Interviewer: The target is an ASCH domain-containing protein from Enterobacterales, with this sequence: MDSEIALFWLKIVQQHPELEGRIYHAEHFGTPGDLAQQLSELIVSGEKYATCGALDEYWHEGMTIPTAGYLTIVLDGHEKPVAAIETTQISLRRFRDVDAIFAAAEGEGDKSLAYWRQAHQAFFETSQLAIGKTFSEDMWLVCEHFRVLGVAETTTAPI

The starting minibinder is: MRYISNRERLEELKKSKAYRKLRELIEEADARGENIAGSPEAQELFQRKFREVAEVEERILRRR

Folding the sequences together gives this model.
Amino acid sequence: MDSEIALFWLKIVQQHPELEGRIYHAEHFGTPGDLAQQLSELIVSGEKYATCGALDEYWHEGMTIPTAGYLTIVLDGHEKPVAAIETTQISLRRFRDVDAIFAAAEGEGDKSLAYWRQAHQAFFETSQLAIGKTFSEDMWLVCEHFRVLGVAETTTAPI
Amino acid sequence: MRYISNRERLEELKKSKAYRKLRELIEEADARGENIAGSPEAQELFQRKFREVAEVEERILRRR
């Protein structure tokens, strides 16, 4: 597990030598399993180039908040490394203030704001409850854009 | 949507001055009803404060 992630990172550094020695974080997007799988595929395809997380969830866990330069190894629904990404910019906005442009950049469903709101409310209802809170449209989100540094190589059978 | 794990809590980060200051600034802005999303100046300030927290985290992690 850790060796597979470390081997993947070494391949990324071969293509991006300036990243040698940088701290990275192996993470999945969405809940474990099917959602994490789907979101990882959107990142690999290039359809997803933005994401968000709840500010108070970062604070509750005592975890870093991603900022420009934050390096993520994206894990799929089976905890396998499939992409490396770099956060390029962040903004702070309330859930209710997310707009259609950002929703489309997250790449989910039909890429509409309506789909984004439904999916993220469902996700945050669960995650907020886990920290003793309830979902609110006023909750603060750390919104990120990111670029793909590289993707895992997939071997296709020869024709 | 990032899935935020609770397995790697950094108590030293939570106790840091940078972390507490950022939290205080957000809470004060929230209490005033400030439109952070619509203010480029507020966004720039908070981005700088987030970077300060990230620098503290990096120092903590490199010592381990």

Designer: All structures and binding effects here are computed estimates that experiments would have to confirm.

Interviewer: Would E8→L/A37→W likely compromise the binder's hold on the target?

Designer: Unlikely; the hold would probably tighten. Loop residue A37 only grazes the target, whereas tryptophan lies against target I90, S91 and L92. L8 makes no lasting contact, so the larger ring is the plausible contributor, though neither change is tested alone. This candidate becomes the parent.

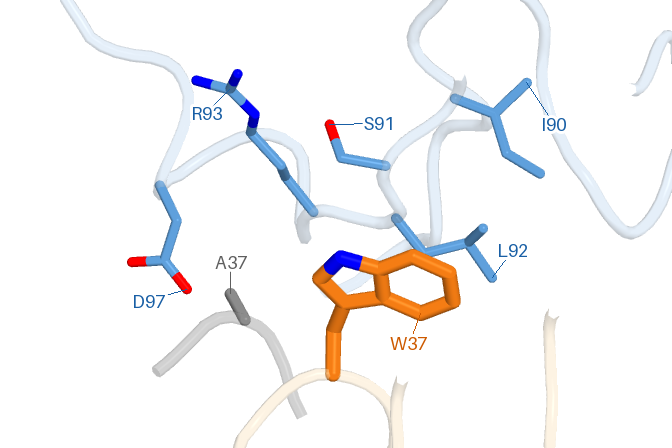
A37→W beside target I90, S91 and L92, with the old side chain gray, the new one orange and target residues blue. Each close-up shows one of several predicted models, with close polar atoms joined by dashes; some don't hold up in repeat predictions, and the text doesn't count them.

Interviewer: Is the interaction likely to be reinforced by R2→D/L8→E/R9→E?

Designer: No, likely severely undermined, with no reliable binding position emerging. In the parent, R2 forms salt bridges with target E27 and E144, and R9 with target E61. Both charge reversals would set acid against acid, a probable cause of the loss.

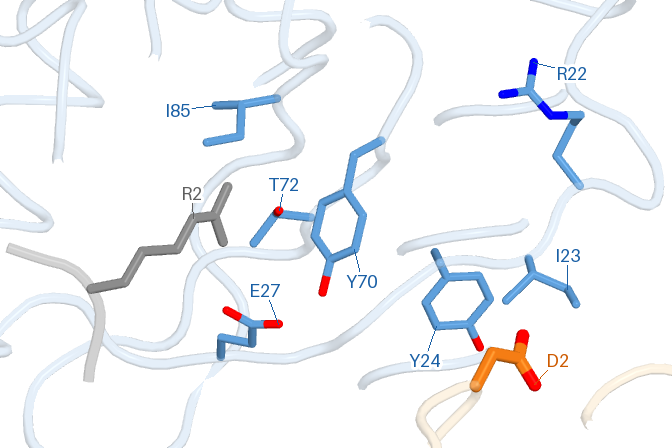
R2→D laid onto the parent's pose, with target E27, Y70 and T72.

Interviewer: Were the binder to carry M1→I/N35→W/E58→H, how would it fare?

Designer: Likely far worse than the parent; its placement becomes uncertain. M1 nestles against target H120 and F123 while its backbone hydrogen-bonds to G30, T51 and E106. Branched isoleucine may fit poorly there, but the changes at N35, beside target W140, and E58, against target I23, could contribute.

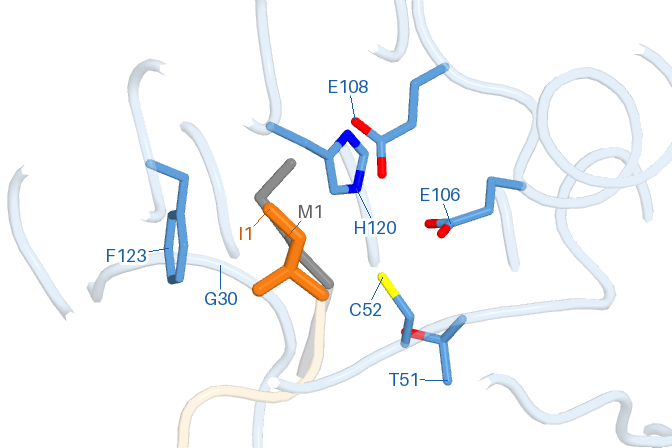
M1→I with target G30, T51, E106, H120 and F123.

Interviewer: What does R23→I/R62→K do to affinity?

Designer: It is predicted to lower it sharply. Isoleucine still rests on target W59, but lacks arginine's flat, charged end, which suits aromatic rings. In the last helix, lysine keeps R62's contact with target I23 but loses its hydrogen bond to the G21 backbone. Either could matter.

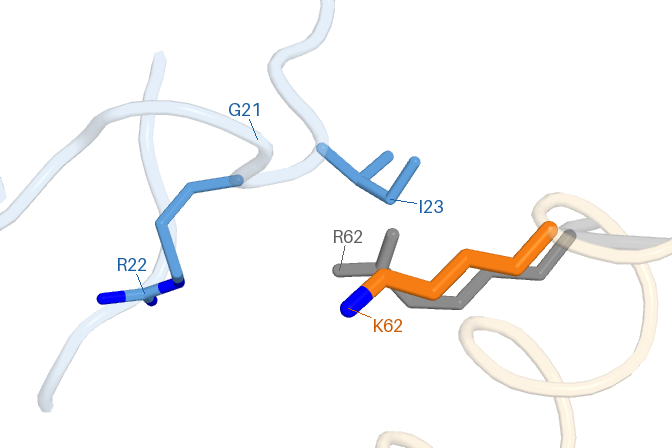
R62→K with target G21, R22 and I23.

Interviewer: Does F50→L/A54→D improve binding?

Designer: No, predicted binding is much worse. Both sit in the last helix. Leucine retains F50's contacts with target I65 and T67, trading L92 for I90, and aspartate adds a hydrogen bond to T67. A smaller side chain and a nearby charge may suit this largely nonpolar patch poorly.

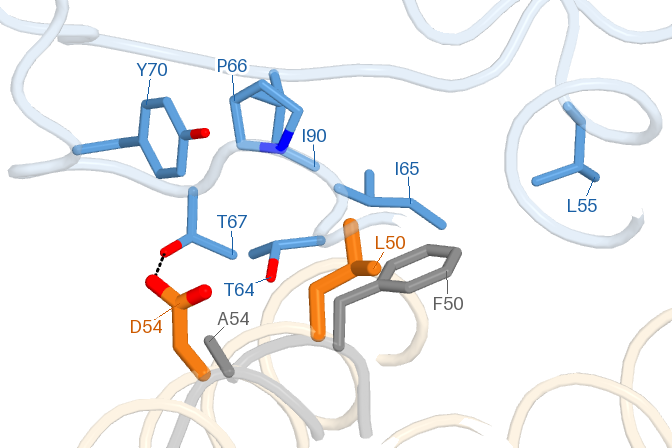
F50→L/A54→D with target I65, T67 and I90.

Interviewer: Would R2→D/W37→E likely weaken the hold?

Designer: Yes, likely by a lot. E37 gains a salt bridge with target R93, though it approaches the acidic D99. D2 loses all of arginine's steady contacts, the binder shifts, and M1 loses its backbone bonds to target G30 and T51. That suggests R2 secures the whole N-terminal loop.

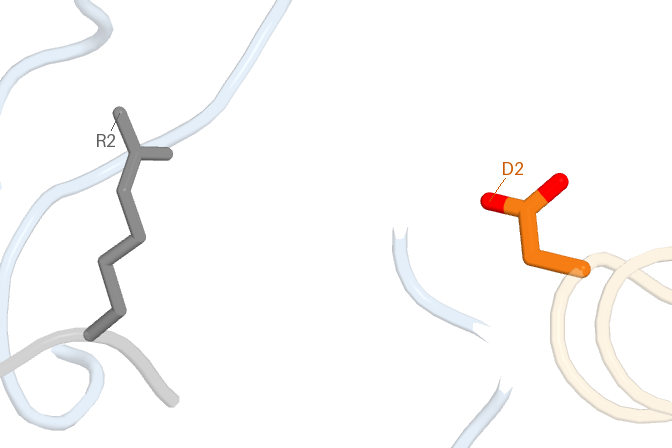
R2→D with the parent laid onto the new pose, where no target residue is close enough to be drawn.

Interviewer: Is the interaction likely to be strengthened by R7→Y/I36→V?

Designer: No, likely greatly weakened. R7 only brushes target E27, and tyrosine finds no stable partner. I36 reaches target L92 and W140 from its loop, while the shorter valine holds neither. That lost nonpolar contact is a reasonable suspect.

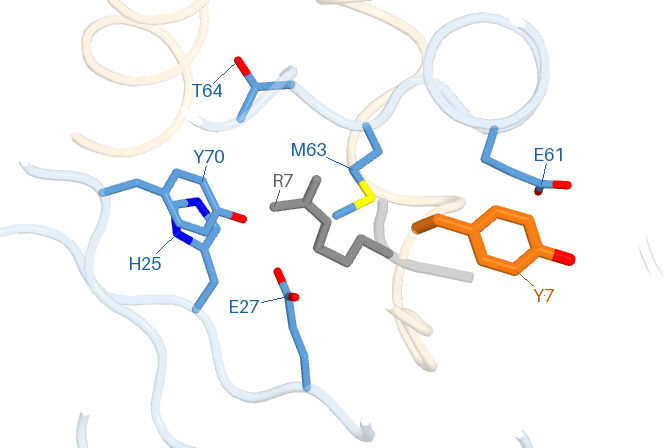
R7→Y with target H25, E27 and M63.

Interviewer: With M1→Y/R62→E, how would the binder compare with the parent?

Designer: Likely far worse. Tyrosine keeps methionine's contacts with target H120 and F123, but the backbone bond to E106 disappears, perhaps because the rigid ring seats differently. E62 loses the bond to target G21 and scarcely reaches I23. Both ends of the binder suffer, so the blame cannot be divided.

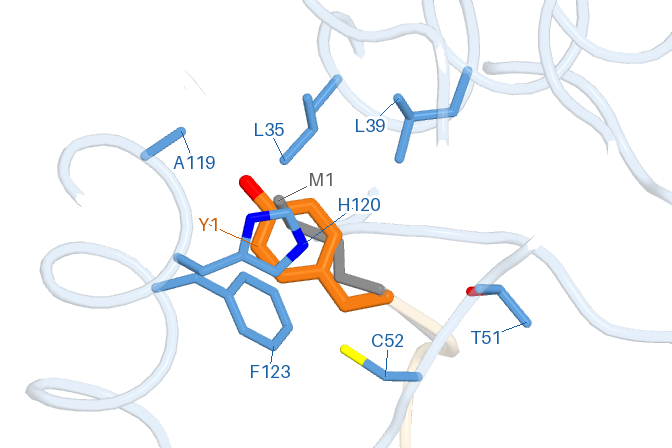
M1→Y with target L35, T51, H120 and F123.

Interviewer: What happens to affinity with R2→N/L13→Q/V53→F?

Designer: It is expected to fall steeply, and no dependable complex emerges. Asparagine cannot supply R2's salt bridges, so even a neutral replacement may be inadequate. However, L13 on target M63 also turns polar, and V53 on target T64 grows bulky.

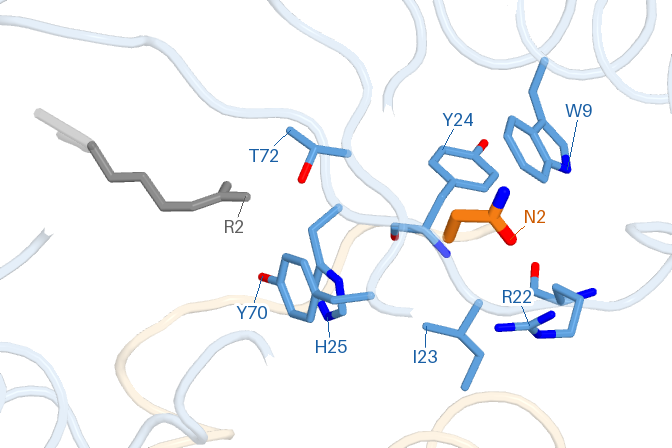
R2→N laid onto the parent's pose, with target H25, Y70 and T72.

Interviewer: Does R51→Y/L61→M improve binding?

Designer: No, the prediction is much worse. In the last helix, tyrosine leans on target T67, which R51 hardly reaches, and methionine keeps leucine's contact with target I23. Small losses appear elsewhere, but the contacts do not explain so large a drop.

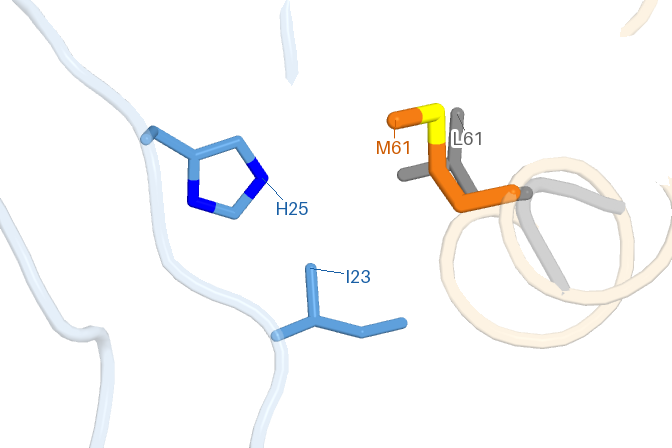
L61→M with target I23 and H25.

Interviewer: Would Y3→R/E34→R likely loosen the hold?

Designer: Yes, likely considerably. Y3 bonds backbone to backbone with target H28 and lies across G30, T31, P32 and F123. Arginine gives that up, perhaps unsettling the loop, since binder I4 also loses contacts. R34 newly skirts target R94 and W140, bringing like charges near each other.

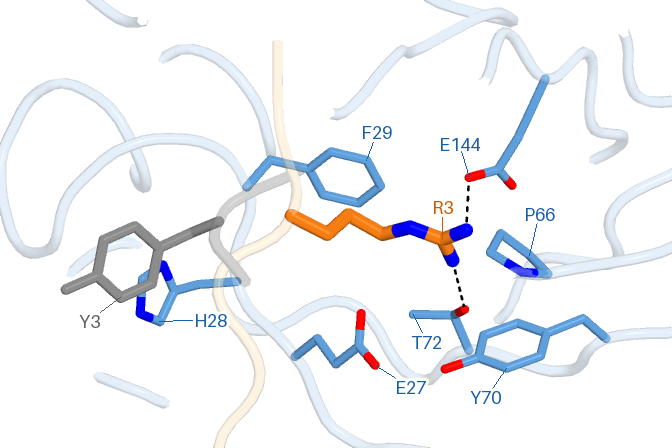
Y3→R with target E27, H28 and F29.

Interviewer: Is the interaction likely to be reinforced by Y19→F/I26→F/W37→E?

Designer: Yes, likely reinforced, and this becomes the parent. In the second helix, F19 loses tyrosine's hydrogen bond but touches target G62 as well as W59. F26 keeps target L55 and W59 and adds W140. E37 moves to target R93, D97 and W140 and bonds to the R94 backbone. Aromatic packing and that bond may outweigh repulsion from D97. Since E37 is tolerated here, R2→D looks responsible for their earlier joint loss.

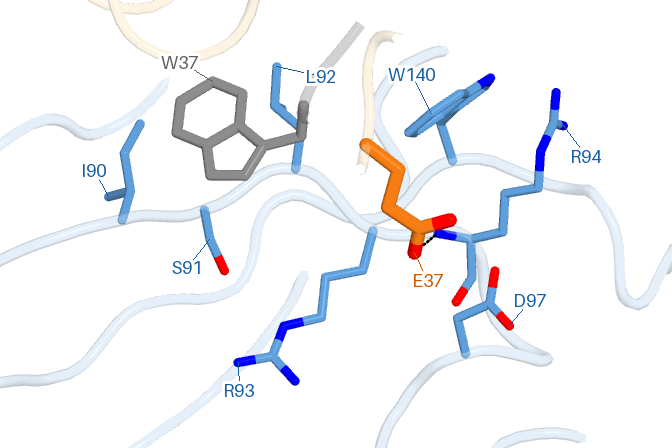
W37→E with target R93, R94, D97 and W140.

Interviewer: How would a binder carrying R7→F/V53→L/L61→M fare?

Designer: Likely on par with the parent, which stays. Positions 7 and 53 only graze the target before and after, and M61 still meets target I23. This hints that I36→V and R51→Y drive the earlier drops involving positions 7 and 61, though the parent differs.

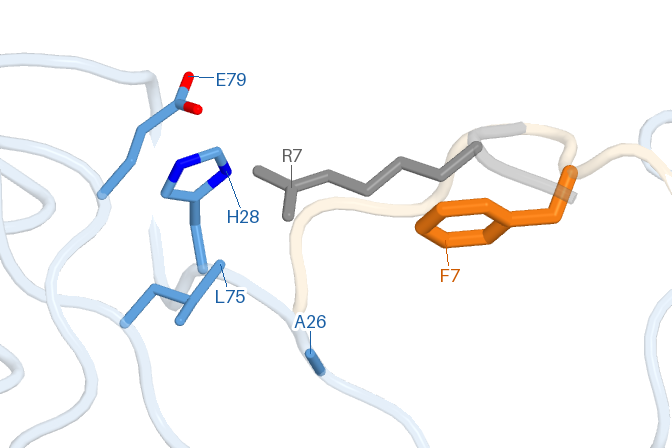
R7→F with target A26, L75 and E79.

Interviewer: What does I4→L/S5→A/E37→K do to affinity?

Designer: It lowers predicted affinity. L4 keeps target E57, Y58 and M63 but loses E61, and A5 gives up a faint touch on M63. Lysine keeps only target D97, losing R93, W140 and the R94 backbone bond. Matching one neighboring charge apparently cannot compensate.

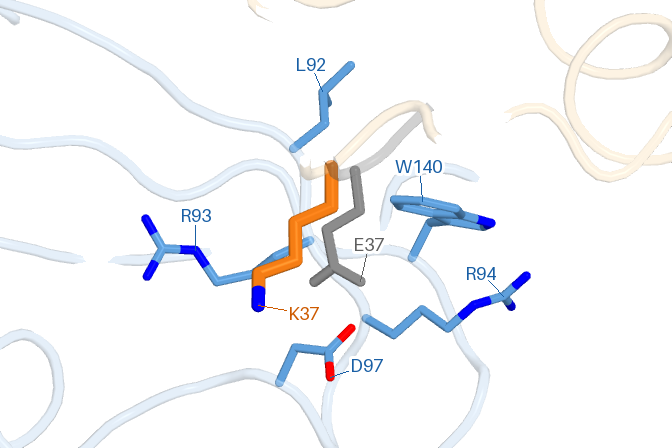
E37→K with target R93, R94, D97 and W140.

Interviewer: Does R23→K/F26→I improve binding?

Designer: No, computed binding is far worse. Lysine still touches target W59. Isoleucine trades target W140 for L92, and binder E37 loses W140 and its R94 bond too. F26 may support that region, although both candidates replacing R23 fare badly, so arginine may also matter.

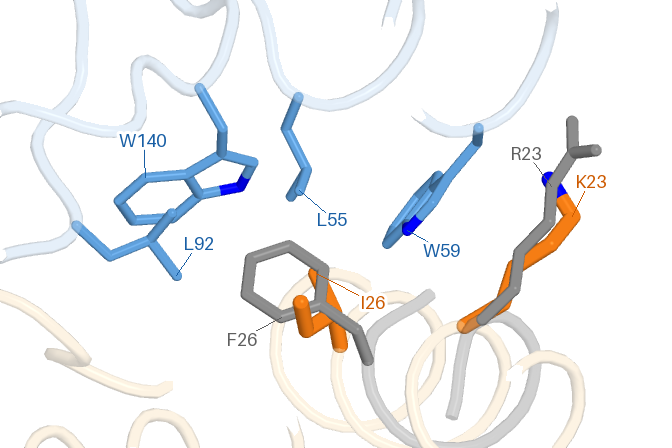
F26→I/R23→K with target L55, W59, L92 and W140.

Interviewer: Would N6→S/L22→A likely compromise the hold?

Designer: Unlikely; it would probably tighten, making this the parent. Loop position 6 swaps a glancing contact with target E61 for others at A26, E27 and H28. A22 touches target W59, which leucine does not steadily do. Binder F50 also gains W59, while F26 trades it for L92. The smaller residue may let the helices settle around that tryptophan.

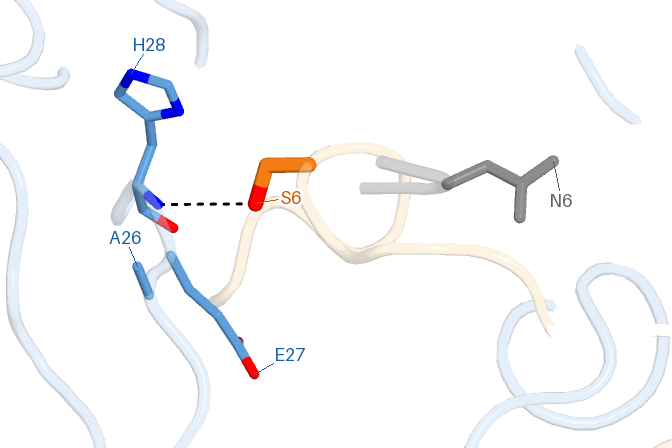
N6→S with the previous parent laid onto the new pose, beside target A26, E27 and H28.

Interviewer: Is the interaction likely to be strengthened by Y3→T/A54→G?

Designer: No, likely left as is, so the parent stays. Threonine gives up tyrosine's broad packing but hydrogen-bonds to the backbone of target H28 and G30. Position 54 remains marginal beside target T64. The ring at position 3 thus seems dispensable if the link to H28 survives, which it does not with arginine.

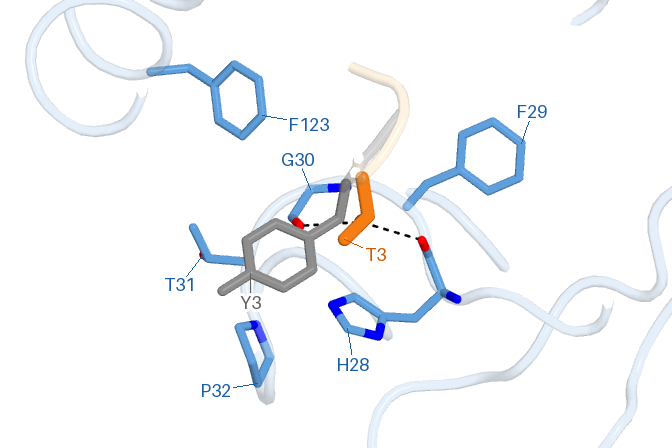
Y3→T with target H28, G30, P32 and F123.

Interviewer: Which design is best overall?

Designer: The one carrying N6→S/E8→L/Y19→F/L22→A/I26→F/A37→E. It is predicted to bind far better than the start, with a confidently modelled interface: MRYISSRLRLEELKKSKAFRKARELFEEADARGENIEGSPEAQELFQRKFREVAEVEERILRRR

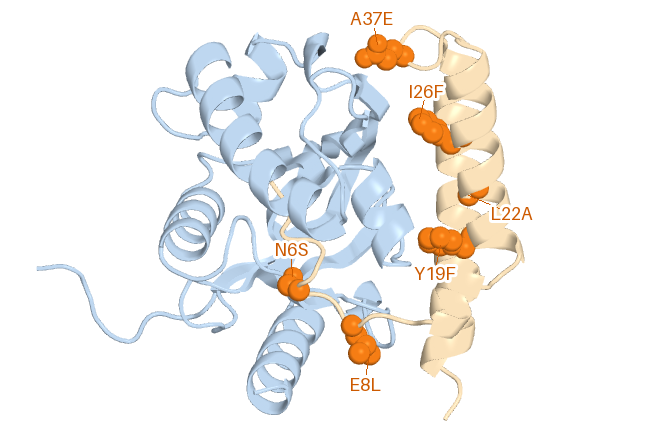
The final complex, with the target pale blue, the binder pale orange and side chains that differ from the start as orange spheres.

Interviewer: What does this target want from a binder?

Designer: The predictions favor an anchored N-terminal loop: flexible methionine at position 1 against target H120 and F123, arginine at 2 pairing with target E27 and E144, and tyrosine or threonine at 3 bonding to target H28.

They also favor nonpolar cover for target L55, W59, L92 and W140, supplied by phenylalanines at 19, 26 and 50, a small residue at 22 and isoleucine at 36. Glutamate suits position 37, by the target's R94 backbone, and the arginines at 23 and 62 are worth keeping.

Changes come in groups, so these preferences are inferences. On that basis, avoid acids at 2 and 9, a branched or aromatic residue at 1, positive charges at 3 and 37, and smaller side chains at 26, 36 and 50.